# Side-chain swaps in a minibinder against chalcone isomerase

The target was chalcone isomerase from the fungal family Gigasporaceae, possibly a single domain of the protein.

Target sequence: MTLKAIATFAGIIEPESKIPIPTYISLYDGTKAKLVGLGIRTVSFLKMKVYVIAMYIGENDIEILKKWKGYDKAKFLSSTDESVTSDLLDQPVDLAIRIEPVRNTNGQHLRDGFVRALTNRMQNGHLNDDDAEDVLEALKEFKAQFPKSLVKTGTAMILTKQRDGYLRIEYEGAYIGAVKNKWLTKNLFMGYLAADNPISEKAKISIAEGFDKILNISNTV

Starting minibinder, 67 residues: SFEEKTAEQKKPIIRKAIREAKRGVREAAKYDGSINERNALNELLDLQIALENVAYEEEDERRRAAQ

The two are predicted to dock like this:
Amino acid sequence: MTLKAIATFAGIIEPESKIPIPTYISLYDGTKAKLVGLGIRTVSFLKMKVYVIAMYIGENDIEILKKWKGYDKAKFLSSTDESVTSDLLDQPVDLAIRIEPVRNTNGQHLRDGFVRALTNRMQNGHLNDDDAEDVLEALKEFKAQFPKSLVKTGTAMILTKQRDGYLRIEYEGAYIGAVKNKWLTKNLFMGYLAADNPISEKAKISIAEGFDKILNISNTV
Amino acid sequence: SFEEKTAEQKKPIIRKAIREAKRGVREAAKYDGSINERNALNELLDLQIALENVAYEEEDERRRAAQ
């Protein structure tokens, strides 16, 4: 006899990796968050699959985005204008990204990927000189919080932009760190929502569709 | 496709790509010291990480073969 009846998890299958992604998650602070969208991250001209990224919104925070009324899918997907994505990230809501590797790696490789994305945004004029010292100190804190050990397939890291604009990091349900810097937190998420060359085009499109559905479903009169 | 290959099949593909990426870094350093060099270095780094990760895949393959 097999124990096939144990798994009742309902999730969305990411089609390239076949990884089931949960439609809801519980964050470290007990917040329940709803899936907005997901996609594969690939790197190199070899198109090597690295991880699935999924974005979640705090379930109780959806009303805040509805009251903001600033969401427009076409502007969110603009290749030149980040104003809608930037304004969304400024809203006092919990947004989380969940990273599940499709191959074994280590925490330093995940760390360095995020650091490269942040550094690129600094160098492309997204960082004011007045803020640079604080952001560089926050980057040191951010780097120090990543595990130095193996990160296996089937495990997940969650990075949360909290409603206060600061970053929380957790791995497999355990709190592993926080960064008290709004620029770093916002621009980490802008790496996935960037107008030009986002980290995963598939994820950005899926996230745009997800926000469109979540924010417009209750638009009945 | 690349993802369906064994670790042993992936190694020469990644090593060849690393050699090409190293040439790309050298060429970018000659003509452009900013965005093109940064992109070339990122390509090389991603490939070097991929080669390191193949060791984890080899270990998994060995464990499955021993079962």
């Amino acid at each position: 006899m097999t124990l096939k009846a144990i798994a009742t998890f309902a999730g969305i299958i990411e089609p390239e990796s076949k990884i089931p992604i949960p439609t809801y998650i519980s964050l470290y602070d007990g917040t329940k968050a709803k899936l907005v969208g997901l996609g594969i991250r690939t790197v190199s001209f070899l198109k090597m699959k690295v991880y699935v990224i999924a974005m979640y919104i705090g379930e109780n925070d959806i009303e805040i985005l509805k009251k903001w009324k600033g969401y427009d899918k076409a502007k969110f997907l603009s290749s030149t204008d980040e104003s809608v994505t930037s304004d969304l990230l400024d809203q006092p809501v919990d947004l989380a990204i969940r990273i599940e590797p499709v191959r074994n790696t280590n925490g330093q490789h995940l760390r360095d990927g995020f650091v490269r994305a942040l550094t690129n945004r600094m160098q492309n004029g997204h960082l004011n000189d007045d803020d640079a010292e604080d952001v560089l100190e926050a980057l040191k804190e951010f780097k120090a919080q990543f595990p130095k050990s193996l990160v296996k397939t089937g495990t997940a890291m969650i990075l949360t932009k909290q409603r206060d604009g600061y970053l929380r990091i957790e791995y497999e349900g355990a709190y592993i760190g926080a960064v008290k810097n709004k620029w770093l937190t916002k621009n980490l998420f802008m790496g996935y929502l960037a107008a030009d060359n986002p980290i995963s085009e598939k994820a950005k499109i899926s996230i745009a569709e997800g926000f469109d559905k979540i924010l417009n479903i209750s638009n009945t009169v | 496709s690349f993802e369906e290959k064994t670790a042993e099949q992936k190694k020469p593909i990644i090593r060849k790509a690393i050699r090409e990426a190293k040439r790309g870094v050298r060429e970018a350093a000659k003509y452009d010291g900013s965005i093109n060099e940064r992109n070339a270095l990122n390509e090389l780094l991603d490939l070097q990480i991929a080669l390191e990760n193949v060791a984890y895949e080899e270990e998994d393959e060995r464990r499955r073969a021993a079962q």

The target's site combined a largely hydrophobic stretch, Val43 to Met48, with polar loop residues and the basic side chains of Arg103 and Arg116. The starting binder met it mainly through its second helix, with further contacts from its first helix and N-terminal loop. All structures and binding outcomes described here were computed rather than measured.

## p.Leu45Ser/p.Val54Ile

The swaps p.Leu45Ser/p.Val54Ile, both in the second helix, improved predicted binding. Binder Leu45 had rested against target Arg116. The smaller serine only grazed it, while binder Asn42 gained packing and a backbone hydrogen bond there, perhaps because the arginine had more room. Neither valine nor isoleucine at binder position 54 made steady contact, but the swaps were not tested separately. Both were carried forward.

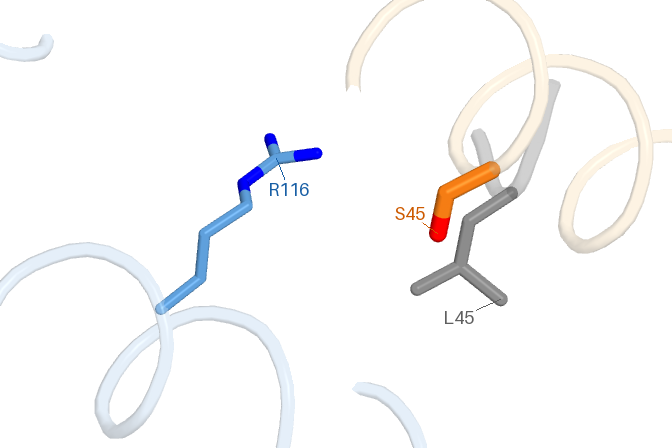
The p.Leu45Ser swap beside target Arg116, with the old side chain gray, the new one orange and the target blue. In every panel, a dashed line is a polar contact in that particular model; the text follows the consensus of the predictions, so the two can differ.

## p.Glu3Trp/p.Asp46Thr

With p.Glu3Trp/p.Asp46Thr, predicted binding fell far below that of the best design so far. Binder Glu3, in the loop, and Asp46, in the second helix, had formed salt bridges with target Arg103 and Arg116, respectively. The candidate could not be placed reliably, plausibly because neither replacement offered a negative charge.

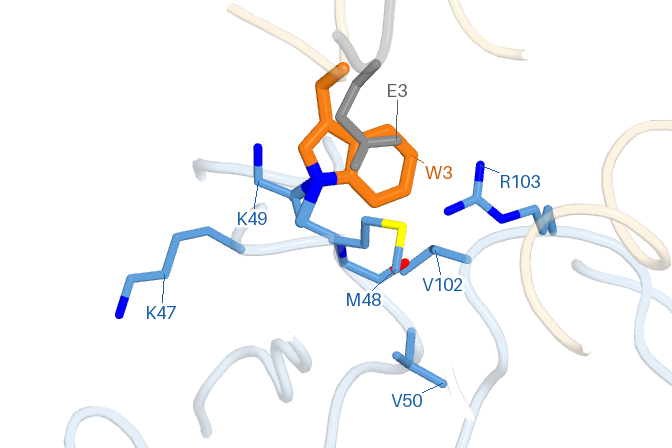
The p.Glu3Trp swap with target Met48, Lys49 and Arg103.

## p.Asn42Gln/p.Tyr56Ser

The calculation strongly disfavored p.Asn42Gln/p.Tyr56Ser. Binder Gln42 still lay against target Arg116 and hydrogen-bonded to it. Further along the helix, Tyr56 had covered target Asn104, Thr105 and Leu150, whereas serine made no lasting contact. Binder Ala17 and Asn53 also lost their packing. Removal of the broad aromatic ring seemed the likelier cause.

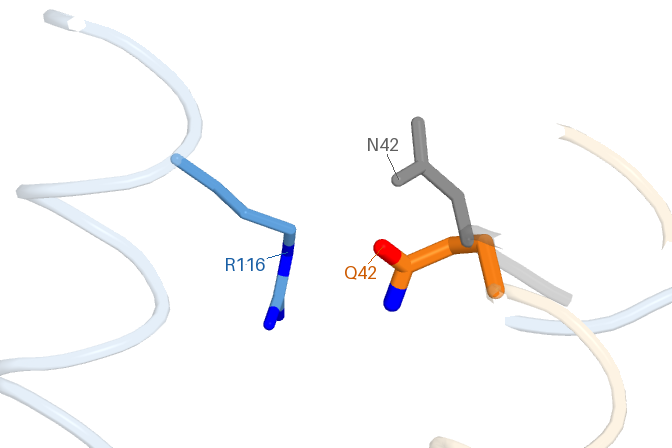
The p.Asn42Gln swap beside target Arg116.

## p.Lys10Leu/p.Asn53Asp/p.Glu57Asp

Predicted binding was reduced by p.Lys10Leu/p.Asn53Asp/p.Glu57Asp. Leucine removed a first-helix positive charge near target Arg103. Binder Asp53 added a hydrogen bond to target His109, and Asp57 kept the salt bridge to target Arg103 while engaging neighboring Asn104. However, binder Glu3 lost its bonds to target Arg103 and the Lys49 backbone, which may have outweighed these gains.

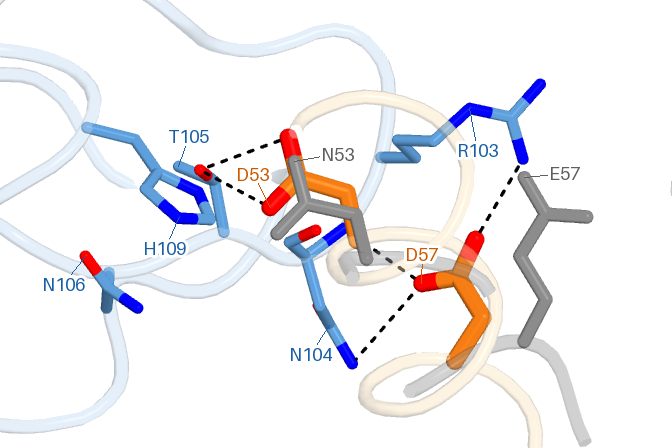
The p.Asn53Asp/p.Glu57Asp swaps with target Arg103, Asn104, Thr105 and His109.

## p.Glu3Asn/p.Glu43Arg

The candidate p.Glu3Asn/p.Glu43Arg showed greatly reduced predicted binding. Binder Glu43, in the second helix, had nestled against target Ser44 and Phe45, hydrogen-bonding to the serine and to the phenylalanine's backbone. Arginine cannot accept such bonds as a carboxylate does, nor could asparagine replace the salt bridge of binder Glu3. No dependable pose emerged to test either explanation.

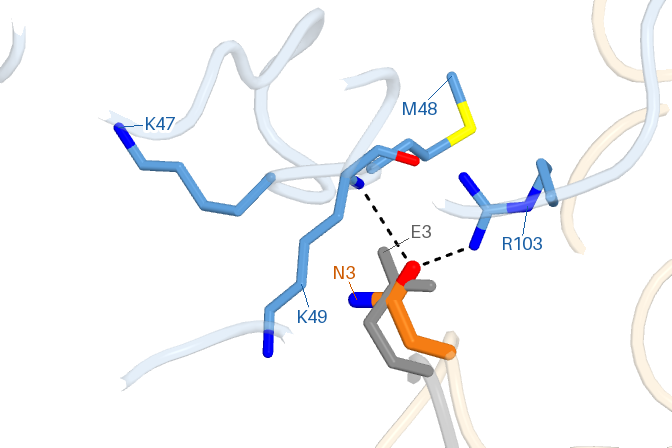
The p.Glu3Asn swap with target Met48, Lys49 and Arg103.

## p.Ile13Arg/p.Ala17His

In the first helix, p.Ile13Arg/p.Ala17His was heavily disfavored by the calculation. Binder Ile13 had touched target Leu46, and binder Ala17 had touched target Phe45. Larger, polar side chains probably suited this greasy patch poorly, although the candidate's placement was too uncertain to show new contacts.

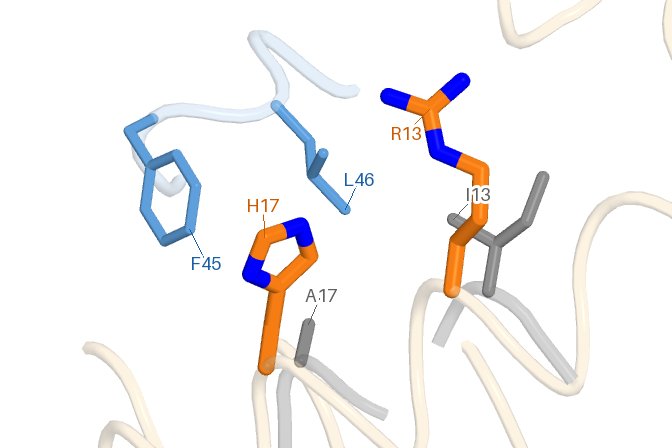
The p.Ile13Arg/p.Ala17His swaps with target Phe45 and Leu46.

## p.Arg38Gln/p.Ile49Asp/p.Asn53Asp

Combining p.Arg38Gln/p.Ile49Asp/p.Asn53Asp in the second helix reduced predicted binding. Binder Asp49 leaned on target His109 as isoleucine had, and Asp53 added hydrogen bonds to that histidine and the target's Asn106 backbone. Meanwhile, glutamine lost the bond from binder Arg38 to target Asn124, binder Glu43 let go of target Phe45, and binder Asn42 lost its backbone bond to target Arg116. Gains along one part of the helix apparently failed to repay losses along another.

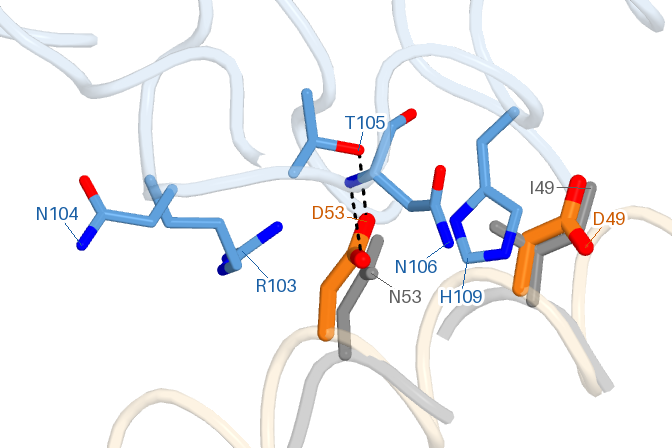
The p.Ile49Asp/p.Asn53Asp swaps with target Thr105, Asn106 and His109.

## p.Phe2Trp/p.Glu43Tyr/p.Glu52Asn

Predicted binding dropped sharply with p.Phe2Trp/p.Glu43Tyr/p.Glu52Asn. Binder Phe2 had lain against target Leu46 and Met48, while binder Glu43 and Glu52 had hydrogen-bonded to target Ser44 and His109, respectively. Added bulk or lost carboxylates could have been responsible, but the modelled complex was too uncertain to say.

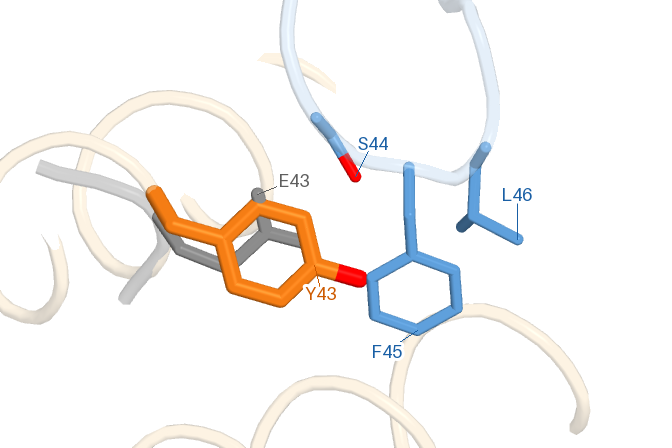
The p.Glu43Tyr swap laid onto the earlier design's pose, with target Ser44, Phe45 and Leu46.

## p.Arg38Gln/p.Glu43Tyr

The pair p.Arg38Gln/p.Glu43Tyr was strongly disfavored by the calculation. It replaced the binder's hydrogen-bonding partners for both target Asn124 and the target's Ser44–Phe45 segment, and no credible pose resulted. Each swap had appeared in an earlier disfavored candidate, but neither had been tried alone.

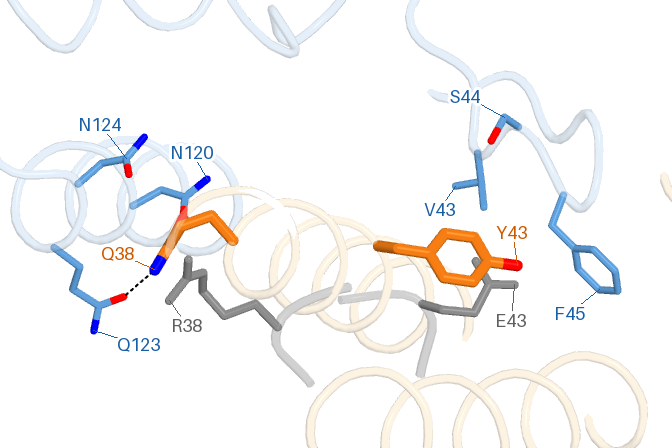
The p.Arg38Gln/p.Glu43Tyr swaps with target Ser44, Phe45, Asn120, Gln123 and Asn124.

## p.Lys10Glu/p.Asn42Glu/p.Leu47Ile

A large reduction in predicted binding followed p.Lys10Glu/p.Asn42Glu/p.Leu47Ile. Binder Lys10 and Asn42 had sat near target Arg103 and Arg116, where glutamates might have been complementary, so charge pairing did not explain the result. Isoleucine's different branching may have disturbed the fit of binder position 47 against target Leu46, but the candidate had no reliable placement.

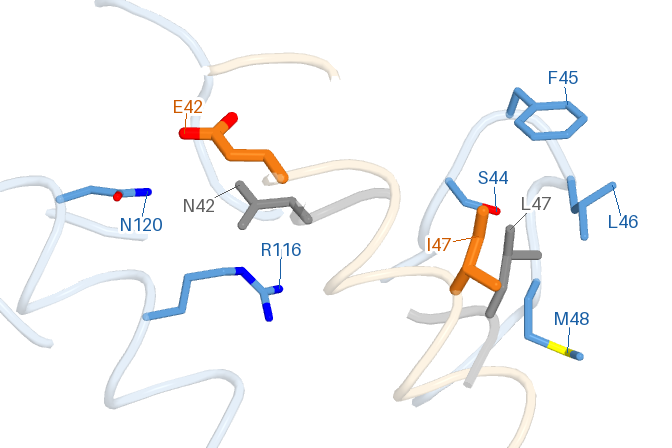
The p.Asn42Glu/p.Leu47Ile swaps with target Leu46, Met48, Arg116 and Asn120.

## p.Arg38Phe/p.Glu43Asn/p.Asp60Glu

The swaps p.Arg38Phe/p.Glu43Asn/p.Asp60Glu greatly reduced predicted binding. The original residues, spread along the second helix, had hydrogen-bonded to target Asn124, Ser44 and Asn104, respectively. Phenylalanine has no polar side-chain group and the other swaps altered reach, which may explain why no convincing complex was found.

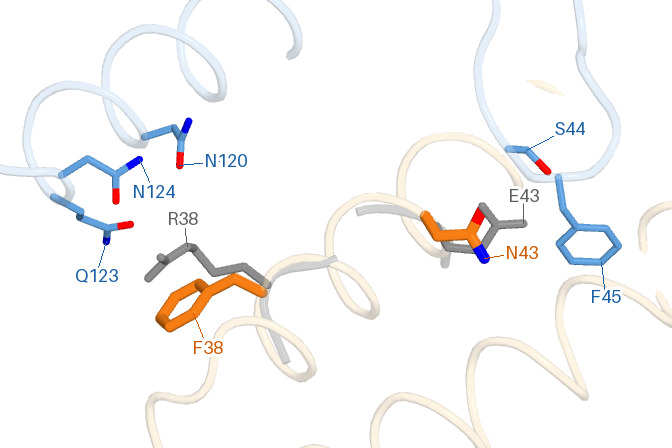
The p.Arg38Phe/p.Glu43Asn swaps laid onto the earlier design's pose, with target Ser44, Phe45 and Asn124.

## p.Lys16Arg/p.Glu43Asp/p.Asn53Asp

For p.Lys16Arg/p.Glu43Asp/p.Asn53Asp, predicted binding was much reduced. Binder position 16, in the first helix, made no steady contact in either form. Binder Asp53 again reached target His109, and Asp46 gained a salt bridge to target Arg41. Yet binder Asp43 lost the glutamate's hold on target Ser44 and Phe45, and binder Leu47 moved from target Leu46 to Ser44. This suggested that charge without sufficient length was inadequate at binder position 43.

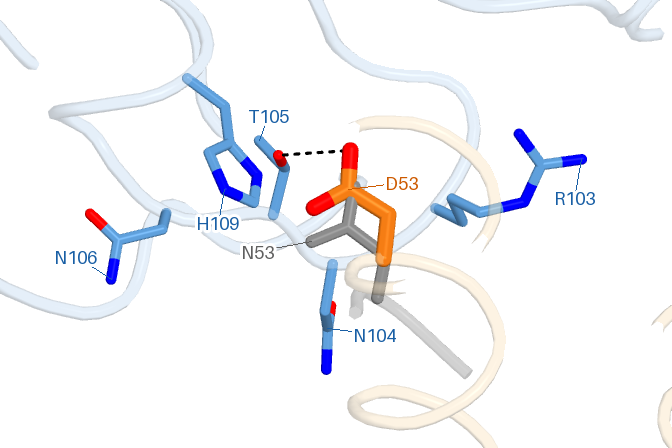
The p.Asn53Asp swap with target Thr105, Asn106 and His109.

## p.Glu43Asp/p.Glu57Tyr

The calculation heavily disfavored p.Glu43Asp/p.Glu57Tyr. The acid facing target Ser44 was again shortened, and tyrosine removed the charge that binder Glu57 had paired with target Arg103. With no trustworthy pose, either change remained a possible cause.

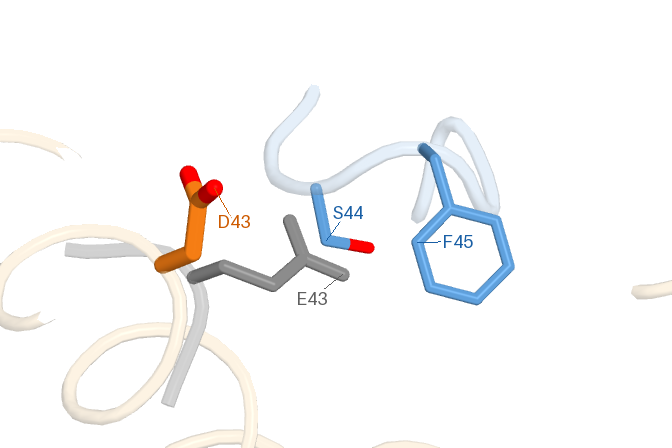
The p.Glu43Asp swap with target Ser44 and Phe45.

## p.Ile49Asp/p.Asn53Asp/p.Glu57Asp

Predicted binding was improved by p.Ile49Asp/p.Asn53Asp/p.Glu57Asp, and this candidate became the best design so far. The binder shifted, and its Asp49 formed a salt bridge with target Arg116 and a backbone hydrogen bond with target His109, despite the like charge of target Asp112 nearby. Binder Asp53 hydrogen-bonded to target His109 and the Asn106 backbone, while Asp57 touched target Arg103 without the former salt bridge.

Binder Arg38, Asn39 and Ser45 gained contacts along the target's helix, as binder Phe2 and Glu3 lost theirs. Each swap had previously appeared in a disfavored candidate, so the benefit seemed to depend on the combination and its altered pose.

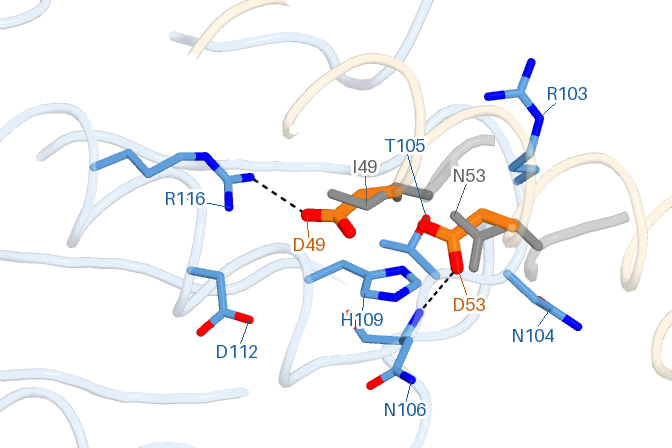
The p.Ile49Asp/p.Asn53Asp swaps with target Asn106, His109, Asp112 and Arg116.

## p.Asn42Glu/p.Asp49Tyr

Relative to the new best design so far, p.Asn42Glu/p.Asp49Tyr reduced predicted binding. Binder Tyr49 gave up the salt bridge to target Arg116 and hydrogen-bonded to target Asp112, while binder Glu42 took over the arginine. The pose moved again, restoring some N-terminal contacts but removing those just gained by binder Arg38, Asn39 and Ser45. A salt bridge from another position was apparently no equivalent substitute.

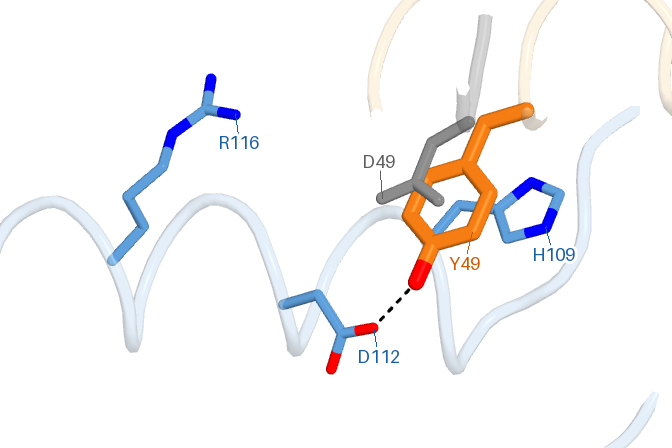
The p.Asp49Tyr swap with target His109, Asp112 and Arg116.

## The resulting design

The best design overall carried p.Leu45Ser/p.Ile49Asp/p.Asn53Asp/p.Val54Ile/p.Glu57Asp. Its predicted binding was greatly improved over the start, and its interface was modelled with confidence.

Final sequence: SFEEKTAEQKKPIIRKAIREAKRGVREAAKYDGSINERNALNELSDLQDALEDIAYDEEDERRRAAQ

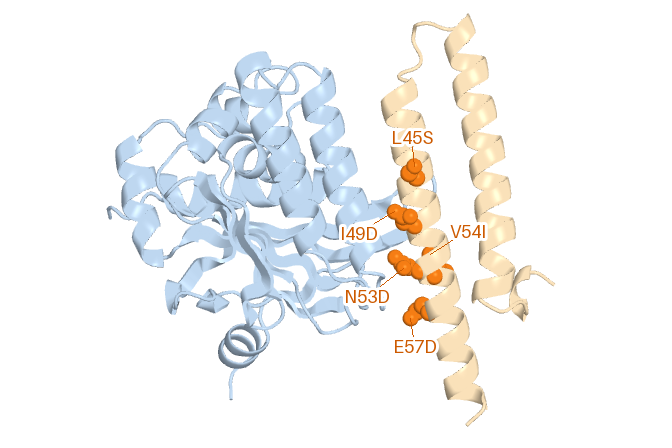
The whole final complex, with the target pale blue, the binder pale orange and the side chains that differ from the start as orange spheres.

## What the predictions favored

The predictions favored a second helix presenting short acidic side chains to the target's basic and polar groups. Binder Asp46 paired with target Arg41 and Arg116, binder Asp49 with target Arg116, and binder Asp53 with target His109 and the Asn106 backbone. The aspartates at binder positions 49, 53 and 57 were favored only when introduced together.

At one end, polar binder Arg38 and Asn39 hydrogen-bonded to the target's helix around Asn120, while compact Asn42 and Ser45 lay against target Arg116. Hydrophobic binder Leu47 and Leu51 covered target Met48, and Ile54 joined Asp57 against target Arg103.

The calculation disfavored candidates that put large polar residues at binder positions 13 and 17, or replaced binder Glu3, Arg38, Asn42, Asp46 or Tyr56. Every candidate replacing binder Glu43 was strongly disfavored, although that glutamate, like Glu3 and Tyr56, was not among the final contacts. Since all swaps came in groups, these cautions applied most firmly to the combinations and poses in which they were tried.